Antibody mutations against an Actinomycetes cupin domain-containing protein

The starting design is an antibody Fv that sits against a cupin domain-containing protein from Actinomycetes, touching it mainly through CDR-H2 and the light-chain loops. All structures and binding outcomes here come from computed models, not measurements. Numbering runs sequentially along each chain.

Target: MHIVEDSDTFTADSLADYRERLRTPGLSLGTYSIPAGAVDPQQPHTEDEVYICLRGRATLRGADADLPILPGTVAFVAAGEEHRFVDVEEDLVVVVAFGPAEYTNAGLAEGARS

Starting design: VH: EVQLQESGPSLVKPSQTLSLTCSVTGDAVPSDEWSWIRKFPGNKLEYMGYIFTDGYSIYHPSLKSRISITRDTSKNQYYLQLNSVTTEDTATYYCASGKLEVWGAGTTVTVSS VL: DIVLTQSPATLSVTPGDSVSLSCRASQSITIVLHWYQQKSHESPRLLIKYAEYLESGIPSRFSGSGSGTDFTLSINSVETEDFGMYFCQQYRNFRFTFGGGTKLEIK

Here is the predicted structure of the unmutated complex.
């Protein structure tokens, strides 16, 4: 076992920035930082994900719902579900965990519609 | 299948605004994003920015002060506007699907007096 | 920005040869690396997504491999229609960048 270092670090400059901190076959984890007022350019992921907000204030917008995001908020987003941080009022730092590791299912997206 | 076609002027004078249109036809994936890319003489590719179908845009930081990407979803058209062009903006301009799976044919724009 | 360095800049081969093209990233991009072909007077065509997944309609003689920083596009038994430019592209961290390209030409 070990500590995942630097998981709370703000690394963005003018755009959102994601830094992967841990990768195993069963999960990956990283830190997503978004400057106040910046747009979140992310696209839906092929894996289930959990967001853990460490700092900041924003809204997580989905297709049918908006969720308030504050320090301590934990949000679940299913694989393929549209979502995006909006109204980033304060510099946002979120830990993101994927299960399985990010992009493990990227190839399945190619065949899932046929 | 999705088909993309760029249109606009082939010659623009320095200091003017370059305006291009991307027309999308066929079986488009809804709510996807649409990108603009340019290829300079010498084969250097530069990603310029993109727009989601709900209207918000993301721009390359080096272009942010003079680029605008907009859309008209009722026409399935996406627009590039690049202000204050110089001869350095001479390139072939492409539109593409958000993950760059499908590209338009490209339109060559020369910036010259 | 994440820099993609492609090598060699030019690769001269005879049809039937098997070749490998390199793309190296300045920092890890996991598997978020795509390969494109561009022939003269044509638009770029996507060949490989996510380092190794062949796009629909692309011949099976094309394959990709790699993760992290080192990626390879392989063409098994080059055909005359394969000559042209090959680019790698990444979009990790929402900053899309391209490699400088490799020209595949007839010897």
């Amino acid at each position: 076992m070990h500590i995942v270092e630097d998981s709370d670090t703000f690394t963005a400059d003018s755009l959102a920035d994601y830094r992967e901190r841990l990768r195993t076959p069963g999960l990956s984890l990283g830190t997503y930082s978004i400057p106040a007022g910046a747009v979140d350019p992310q696209q839906p992921h092929t894996e289930d994900e959990v967001y853990i907000c460490l700092r900041g204030r924003a809204t997580l917008r989905g297709a049918d719902a908006d969720l308030p995001i504050l320090p301590g908020t934990v949000a679940f987003v299913a694989a393929g579900e549209e979502h995006r941080f909006v109204d980033v009022e304060e510099d946002l730092v979120v830990v993101v965990a994927f299960g399985p590791a990010e992009y493990t299912n990227a190839g399945l997206a190619e065949g899932a519609r046929s | 299948e999705v088909q993309l076609q760029e249109s606009g002027p082939s010659l623009v004078k320095p200091s003017q605004t370059l305006s291009l249109t991307c027309s999308v036809t066929g079986d488009a994936v809804p709510s996807d994003e649409w990108s603009w890319i340019r290829k300079f003489p010498g084969n250097k590719l530069e990603y310029m920015g993109y727009i989601f179908t709900d209207g918000y845009s993301i721009y390359h930081p080096s272009l942010k002060s003079r680029i605008s990407i907009t859309r008209d979803t009722s026409k399935n058209q996406y627009y590039l506007q690049l202000n204050s062009v110089t001869t350095e903006d001479t390139a072939t301009y492409y539109c593409a699907s958000g993950k760059l799976e499908v590209w338009g044919a490209g339109t060559t724009v020369t910036v010259s007096s | 920005d994440i820099v993609l360095t492609q090598s060699p800049a030019t690769l001269s081969v005879t049809p039937g040869d098997s070749v490998s093209l390199s793309c190296r990233a300045s920092q890890s991009i996991t598997i978020v690396l795509h390969w494109y072909q561009q022939k003269s007077h044509e638009s770029p065509r996507l060949l490989i997504k996510y380092a190794e997944y062949l796009e629909s309609g692309i011949p099976s003689r094309f394959s990709g491999s790699g993760s992290g920083t080192d990626f390879t596009l392989s063409i098994n038994s080059v055909e005359t229609e394969d000559f042209g430019m090959y680019f790698c592209q990444q979009y990790r961290n929402f900053r899309f960048t391209f490699g400088g390209g490799t020209k595949l030409e007839i010897k």

Heavy CDR-H2 covers target V39, P41 and R84, and heavy E33 hydrogen bonds to target Q43. Light CDR-L3 reaches target D13 to Y18, along with Y32, P41, Q42 and E102. CDR-L1 and CDR-L2 lie along target Y103, A106 and G107. The working design is the best so far, and each round is built on it and compared with it.

Following light F94I in CDR-L3, the target is predicted to be bound far worse than by the working design. The phenylalanine lies against target A16, Y32, P41 and Q42, whereas the isoleucine variant cannot be placed with confidence. A flat ring probably fills this site better than a side chain that branches beside the backbone. F94 stays.

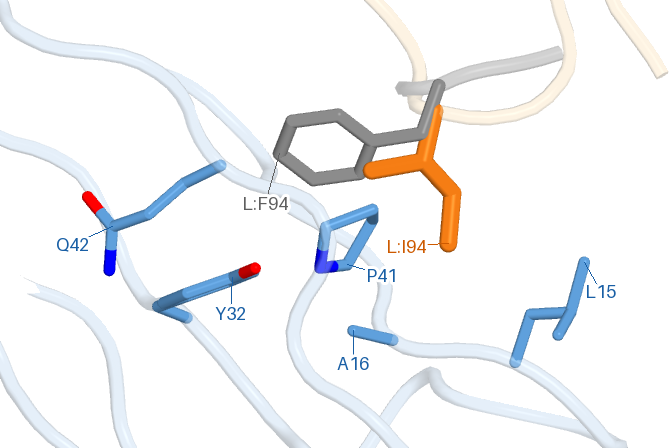
Light F94I near target L15, A16, Y32, P41 and Q42, with the old side chain gray, the new one orange and the target's residues blue. Only one of the repeated predictions is pictured each time, with dashes for its possible hydrogen bonds; the text follows the consensus of the predictions, so the two can differ.

Incorporating light F96Y, also in CDR-L3, is expected to leave affinity about the same. Neither ring makes steady contact with the target, so the added hydroxyl appears to have nothing to gain. The mutation is not kept.

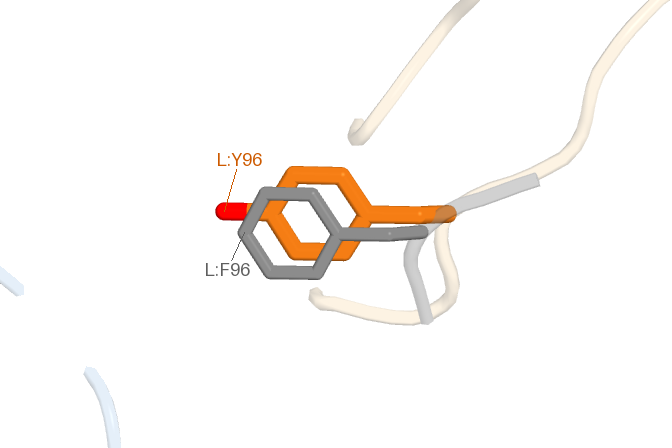
Light F96Y, with no target residue close enough to be drawn.

With heavy Y56G in CDR-H2 and light N93D in CDR-L3, the modelled complex forms about as readily. Heavy Y56 rests on target V39 and R84, while glycine only grazes V39. Light N93 hydrogen bonds to target D17 and the Y18 backbone, but aspartate holds no steady contact, perhaps because D17 shares its charge. New packing by heavy F52 on target V39 and light Y53 on target A106 may offset these losses. Neither mutation is kept.

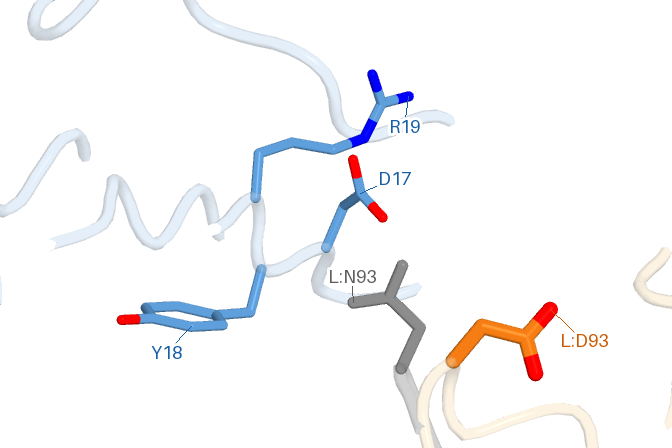
Light N93D beside target D17, Y18 and R19.

Following light Y53F in CDR-L2, predicted binding is about as good as before. The ring still lies on target G107 and now meets A106 too, suggesting that the hydroxyl is dispensable. The starting sequence remains the working design.

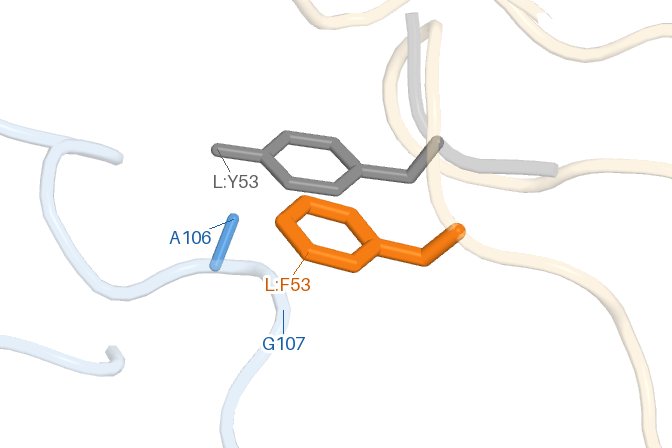
Light Y53F beside target A106 and G107.

Incorporating light E55D in CDR-L2 makes little difference to computed affinity. The mutation shortens an acidic side chain that has no steady hold on the target at either length. It is set aside.

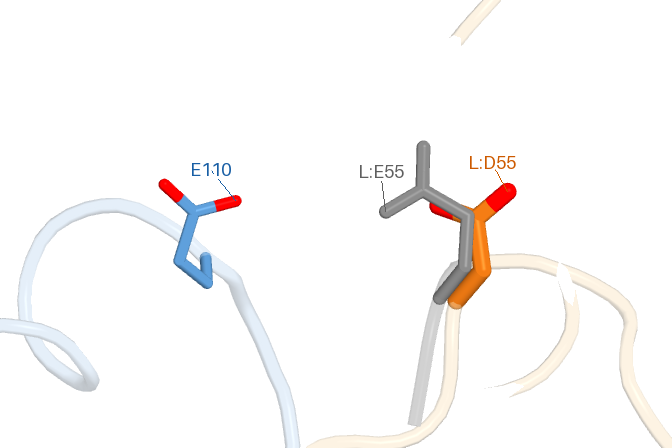
Light E55D with target E110.

When heavy G98V in CDR-H3 is combined with light Y53F, the complex is predicted to form more readily. Light F53 packs on target E110 as well as G107, and the salt bridge to target R84 passes from heavy D54 to heavy E33. Since Y53F alone changes little, the gain seems to need the valine, by itself or in combination. Neither glycine nor valine steadily touches the target here, so direct contact does not explain it, although valine may stiffen the loop. Both mutations enter the working design.

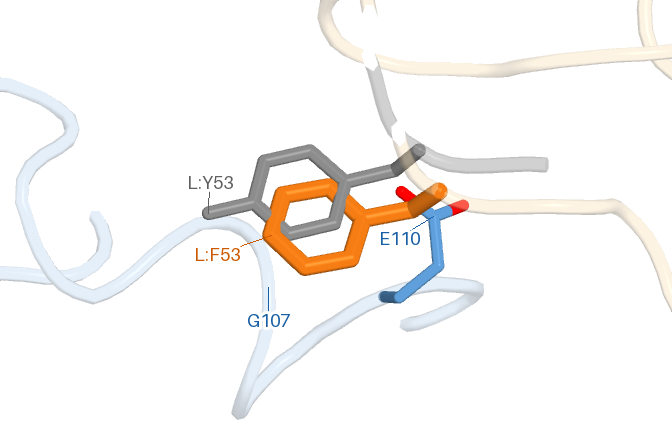
Light Y53F beside target G107 and E110.

Following light F53S and light N93V, the target is predicted to be bound far worse. Serine removes the ring that covers target G107 and E110, and valine cannot supply the side-chain hydrogen bonds to target D17 and the Y18 backbone. The variant has no reliable modelled position, and either mutation could be responsible. Both are dropped.

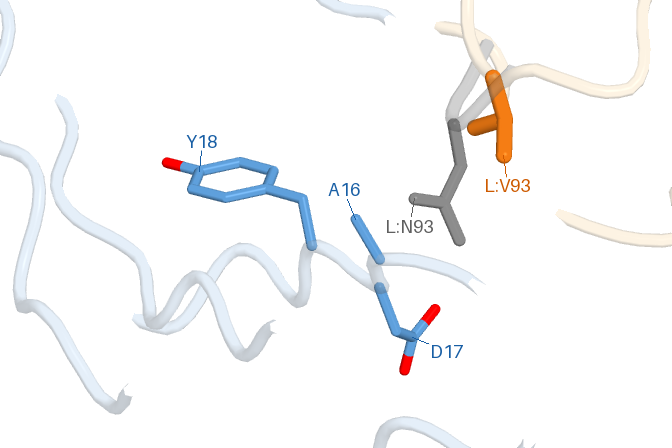
Light N93V near target A16, D17 and Y18.

Incorporating heavy Y50R in CDR-H2 and light N93I is expected to reduce affinity sharply. The first puts a long, charged side chain where tyrosine brushes target P41. The second offers a nonpolar group to the polar site at target D17 and Y18. Both are plausible liabilities, but no trustworthy placement emerges and their effects cannot be separated. Neither is carried forward.

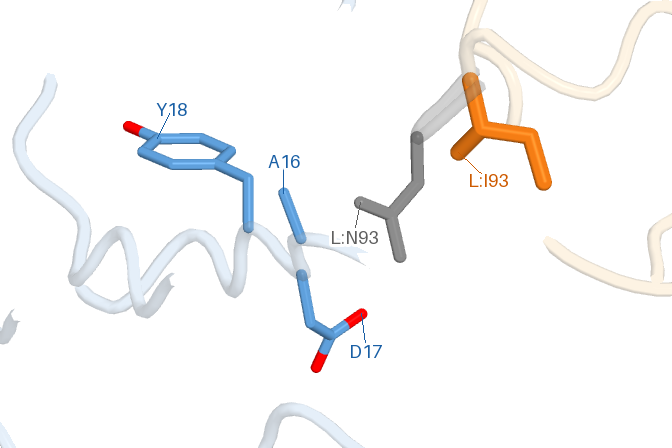
Light N93I near target A16, D17 and Y18.

Upon heavy Y56D, the modelled complex forms more readily. In the working design the tyrosine packs only on target V39. Aspartate keeps that contact and adds a salt bridge to target R84, which heavy D54 also regains as heavy E33 lets go. Two acids around this arginine are the likely source of the gain, and the earlier glycine variant also suggests that the ring is expendable. Y56D joins the working design.

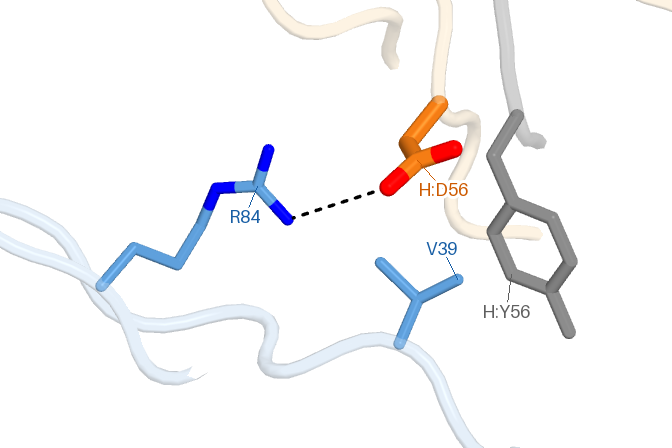
Heavy Y56D beside target V39 and R84.

Following light R92N and light F94L in CDR-L3, predicted binding is worse. R92 forms salt bridges with target E20 and E102 and leans on Y103, whereas asparagine only skims Y103. Leucine retains the phenylalanine's contacts with target Y32, P41 and Q42. The lost charge pairing is thus the more visible cost, though the smaller side chain at light 94 may contribute. Both mutations are discarded.

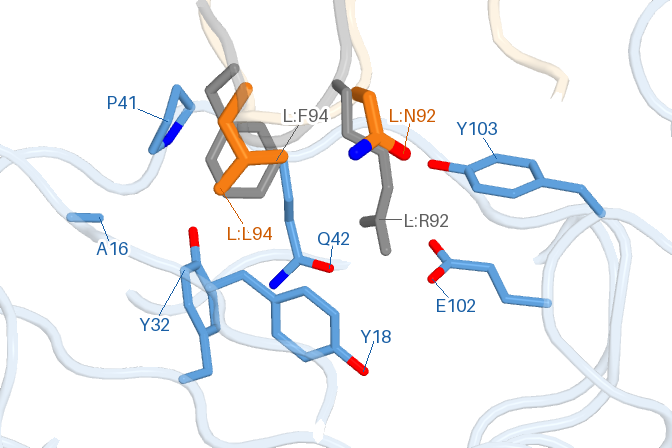
Light F94L and R92N among target A16, Y18, Y32, P41, Q42, E102 and Y103.

Incorporating heavy D54M and heavy I58S in CDR-H2 lowers computed affinity. D54 pairs with target R61 and R84, which neutral methionine hardly reaches, and heavy D56 loses its bridge to R84 too. I58 covers target V39 and P41, while serine makes only glancing contact with L15 and V39. The loop gives up charge pairing and nonpolar packing together, so either may account for the decline. The working design is unchanged.

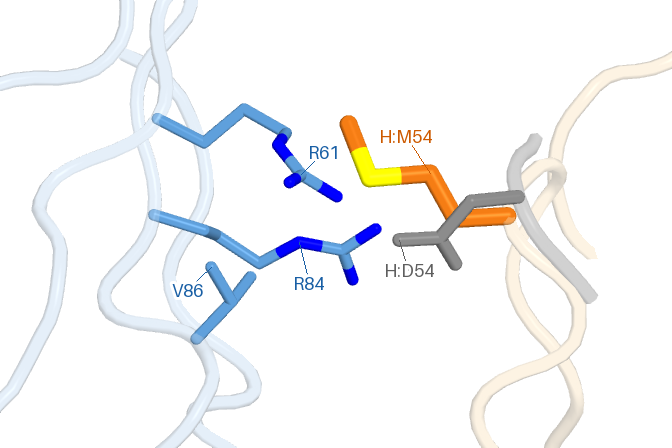
Heavy D54M near target R61, R84 and V86.

With light Y50Q and light F53N in CDR-L2, the complex is predicted to form far less readily. Y50 spans target Y103, A106 and E110, but glutamine keeps only A106. F53 lies on target G107, whereas asparagine has just a faint touch on A106 and G107. Broad rings probably cover this stretch of small residues and exposed backbone better than amides do, though neither mutation is tested alone. Both rings stay.

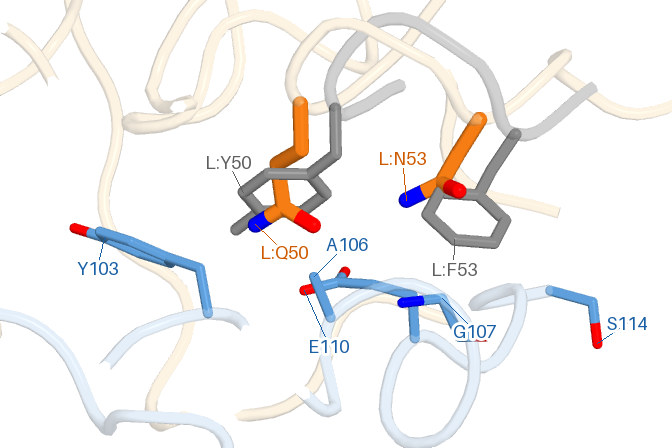
Light Y50Q and F53N near target Y103, A106, G107, E110 and S114.

Following heavy V98D and light N93Q, the target is expected to be bound less well. In the current model heavy V98 packs on target Q43, a contact that aspartate nearly loses. Glutamine at light 93 keeps the hydrogen bond to target D17 but gives up the Y18 packing and backbone bond, perhaps because it is one carbon too long. Neighbouring light R95 also loses its bond to the target A16 backbone. Either mutation may be at fault, and neither is kept.

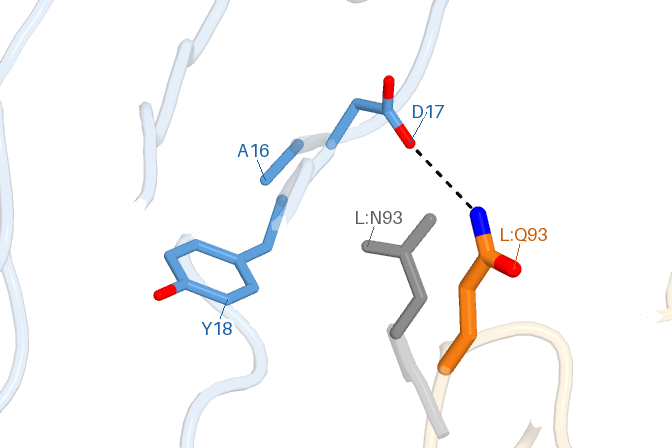
Light N93Q beside target A16, D17 and Y18.

Incorporating heavy S57A in CDR-H2 and light T30I in CDR-L1 is predicted to boost affinity. Heavy 57 just brushes target V39 as either serine or alanine. Light T30 is only loosely in touch with target E20, R23 and Y103, whereas isoleucine settles against R23 and Y103. Extra nonpolar surface against the arginine's stalk and the tyrosine ring is a plausible explanation, but the alanine's share is unknown. Both mutations are carried forward.

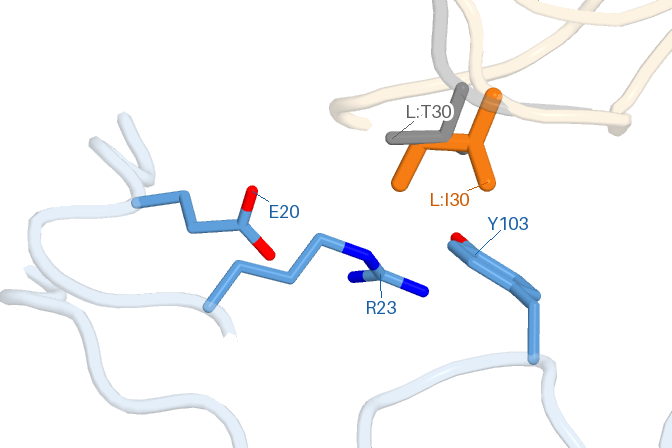
Light T30I beside target E20, R23 and Y103.

Upon light N93K, the modelled complex forms less readily. Lysine makes a salt bridge with target D17 but loses the asparagine's packing and backbone hydrogen bond at Y18. Several heavy-chain contacts, with target V39, D40 and Q43, also fall away. Since the compact aspartate is tolerated in its earlier pairing without holding Y18, length may matter as much as any single bond. N93 stays.

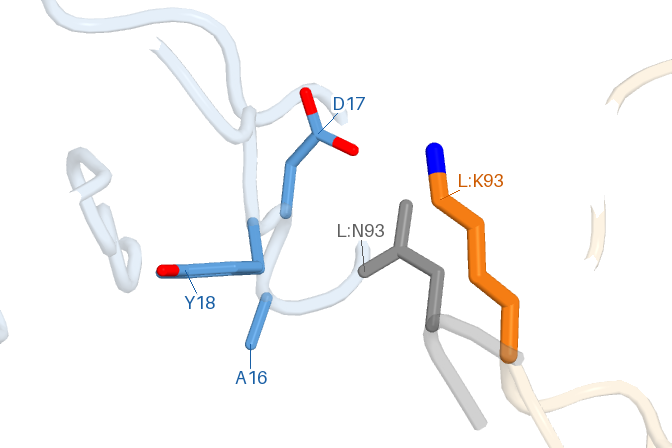
Light N93K beside target A16, D17 and Y18.

Following light F96Y on the present working design, predicted binding is about the same. As before, neither side chain engages the target steadily, and the mutation is not adopted.

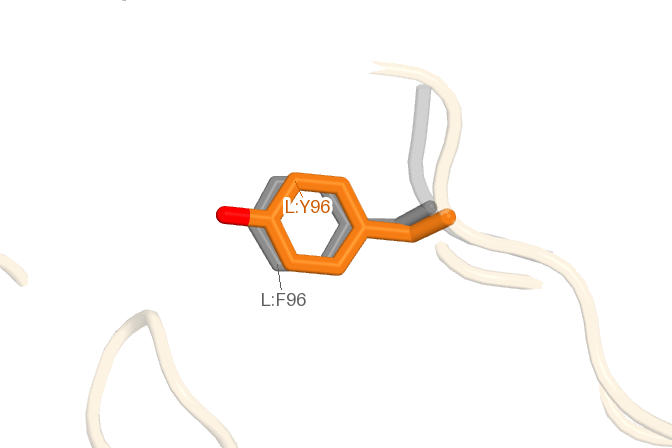
Light F96Y, with no target residue near enough to appear.

The best design carries heavy Y56D, S57A and G98V with light T30I and Y53F. It is predicted to bind far better than the starting design, with moderate confidence in the modelled interface.

Final design: VH: EVQLQESGPSLVKPSQTLSLTCSVTGDAVPSDEWSWIRKFPGNKLEYMGYIFTDGDAIYHPSLKSRISITRDTSKNQYYLQLNSVTTEDTATYYCASVKLEVWGAGTTVTVSS VL: DIVLTQSPATLSVTPGDSVSLSCRASQSIIIVLHWYQQKSHESPRLLIKYAEFLESGIPSRFSGSGSGTDFTLSINSVETEDFGMYFCQQYRNFRFTFGGGTKLEIK

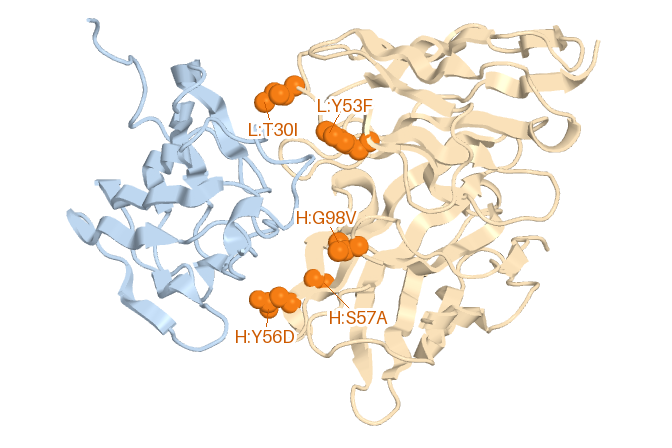
The whole final complex, with the target pale blue, the binder pale orange and the side chains that differ from the start as orange spheres.

The predictions favor acids at heavy 54 and 56 facing target R61 and R84, with heavy Y50, F52 and I58 covering the V39 to P41 loop. They favor phenylalanine at light 94 against target P41 to Q43, a compact polar residue at light 93 for target D17 and Y18, preferably asparagine, and arginine at light 92 near target E20. Along target Y103 to G107 they favor rings at light 50 and 53, with isoleucine at light 30 reaching R23 and Y103. Valine at heavy 98 also appears useful.

The clearest mutations to avoid are isoleucine at light 94 and lysine at light 93, each of which lowers predicted binding by itself. Paired mutations also argue, less directly, against nonpolar residues at light 93, small polar replacements for the CDR-L2 rings, and removing the charge at heavy 54 or light 92. Conservative changes at light 55 and 96 offer no predicted gain.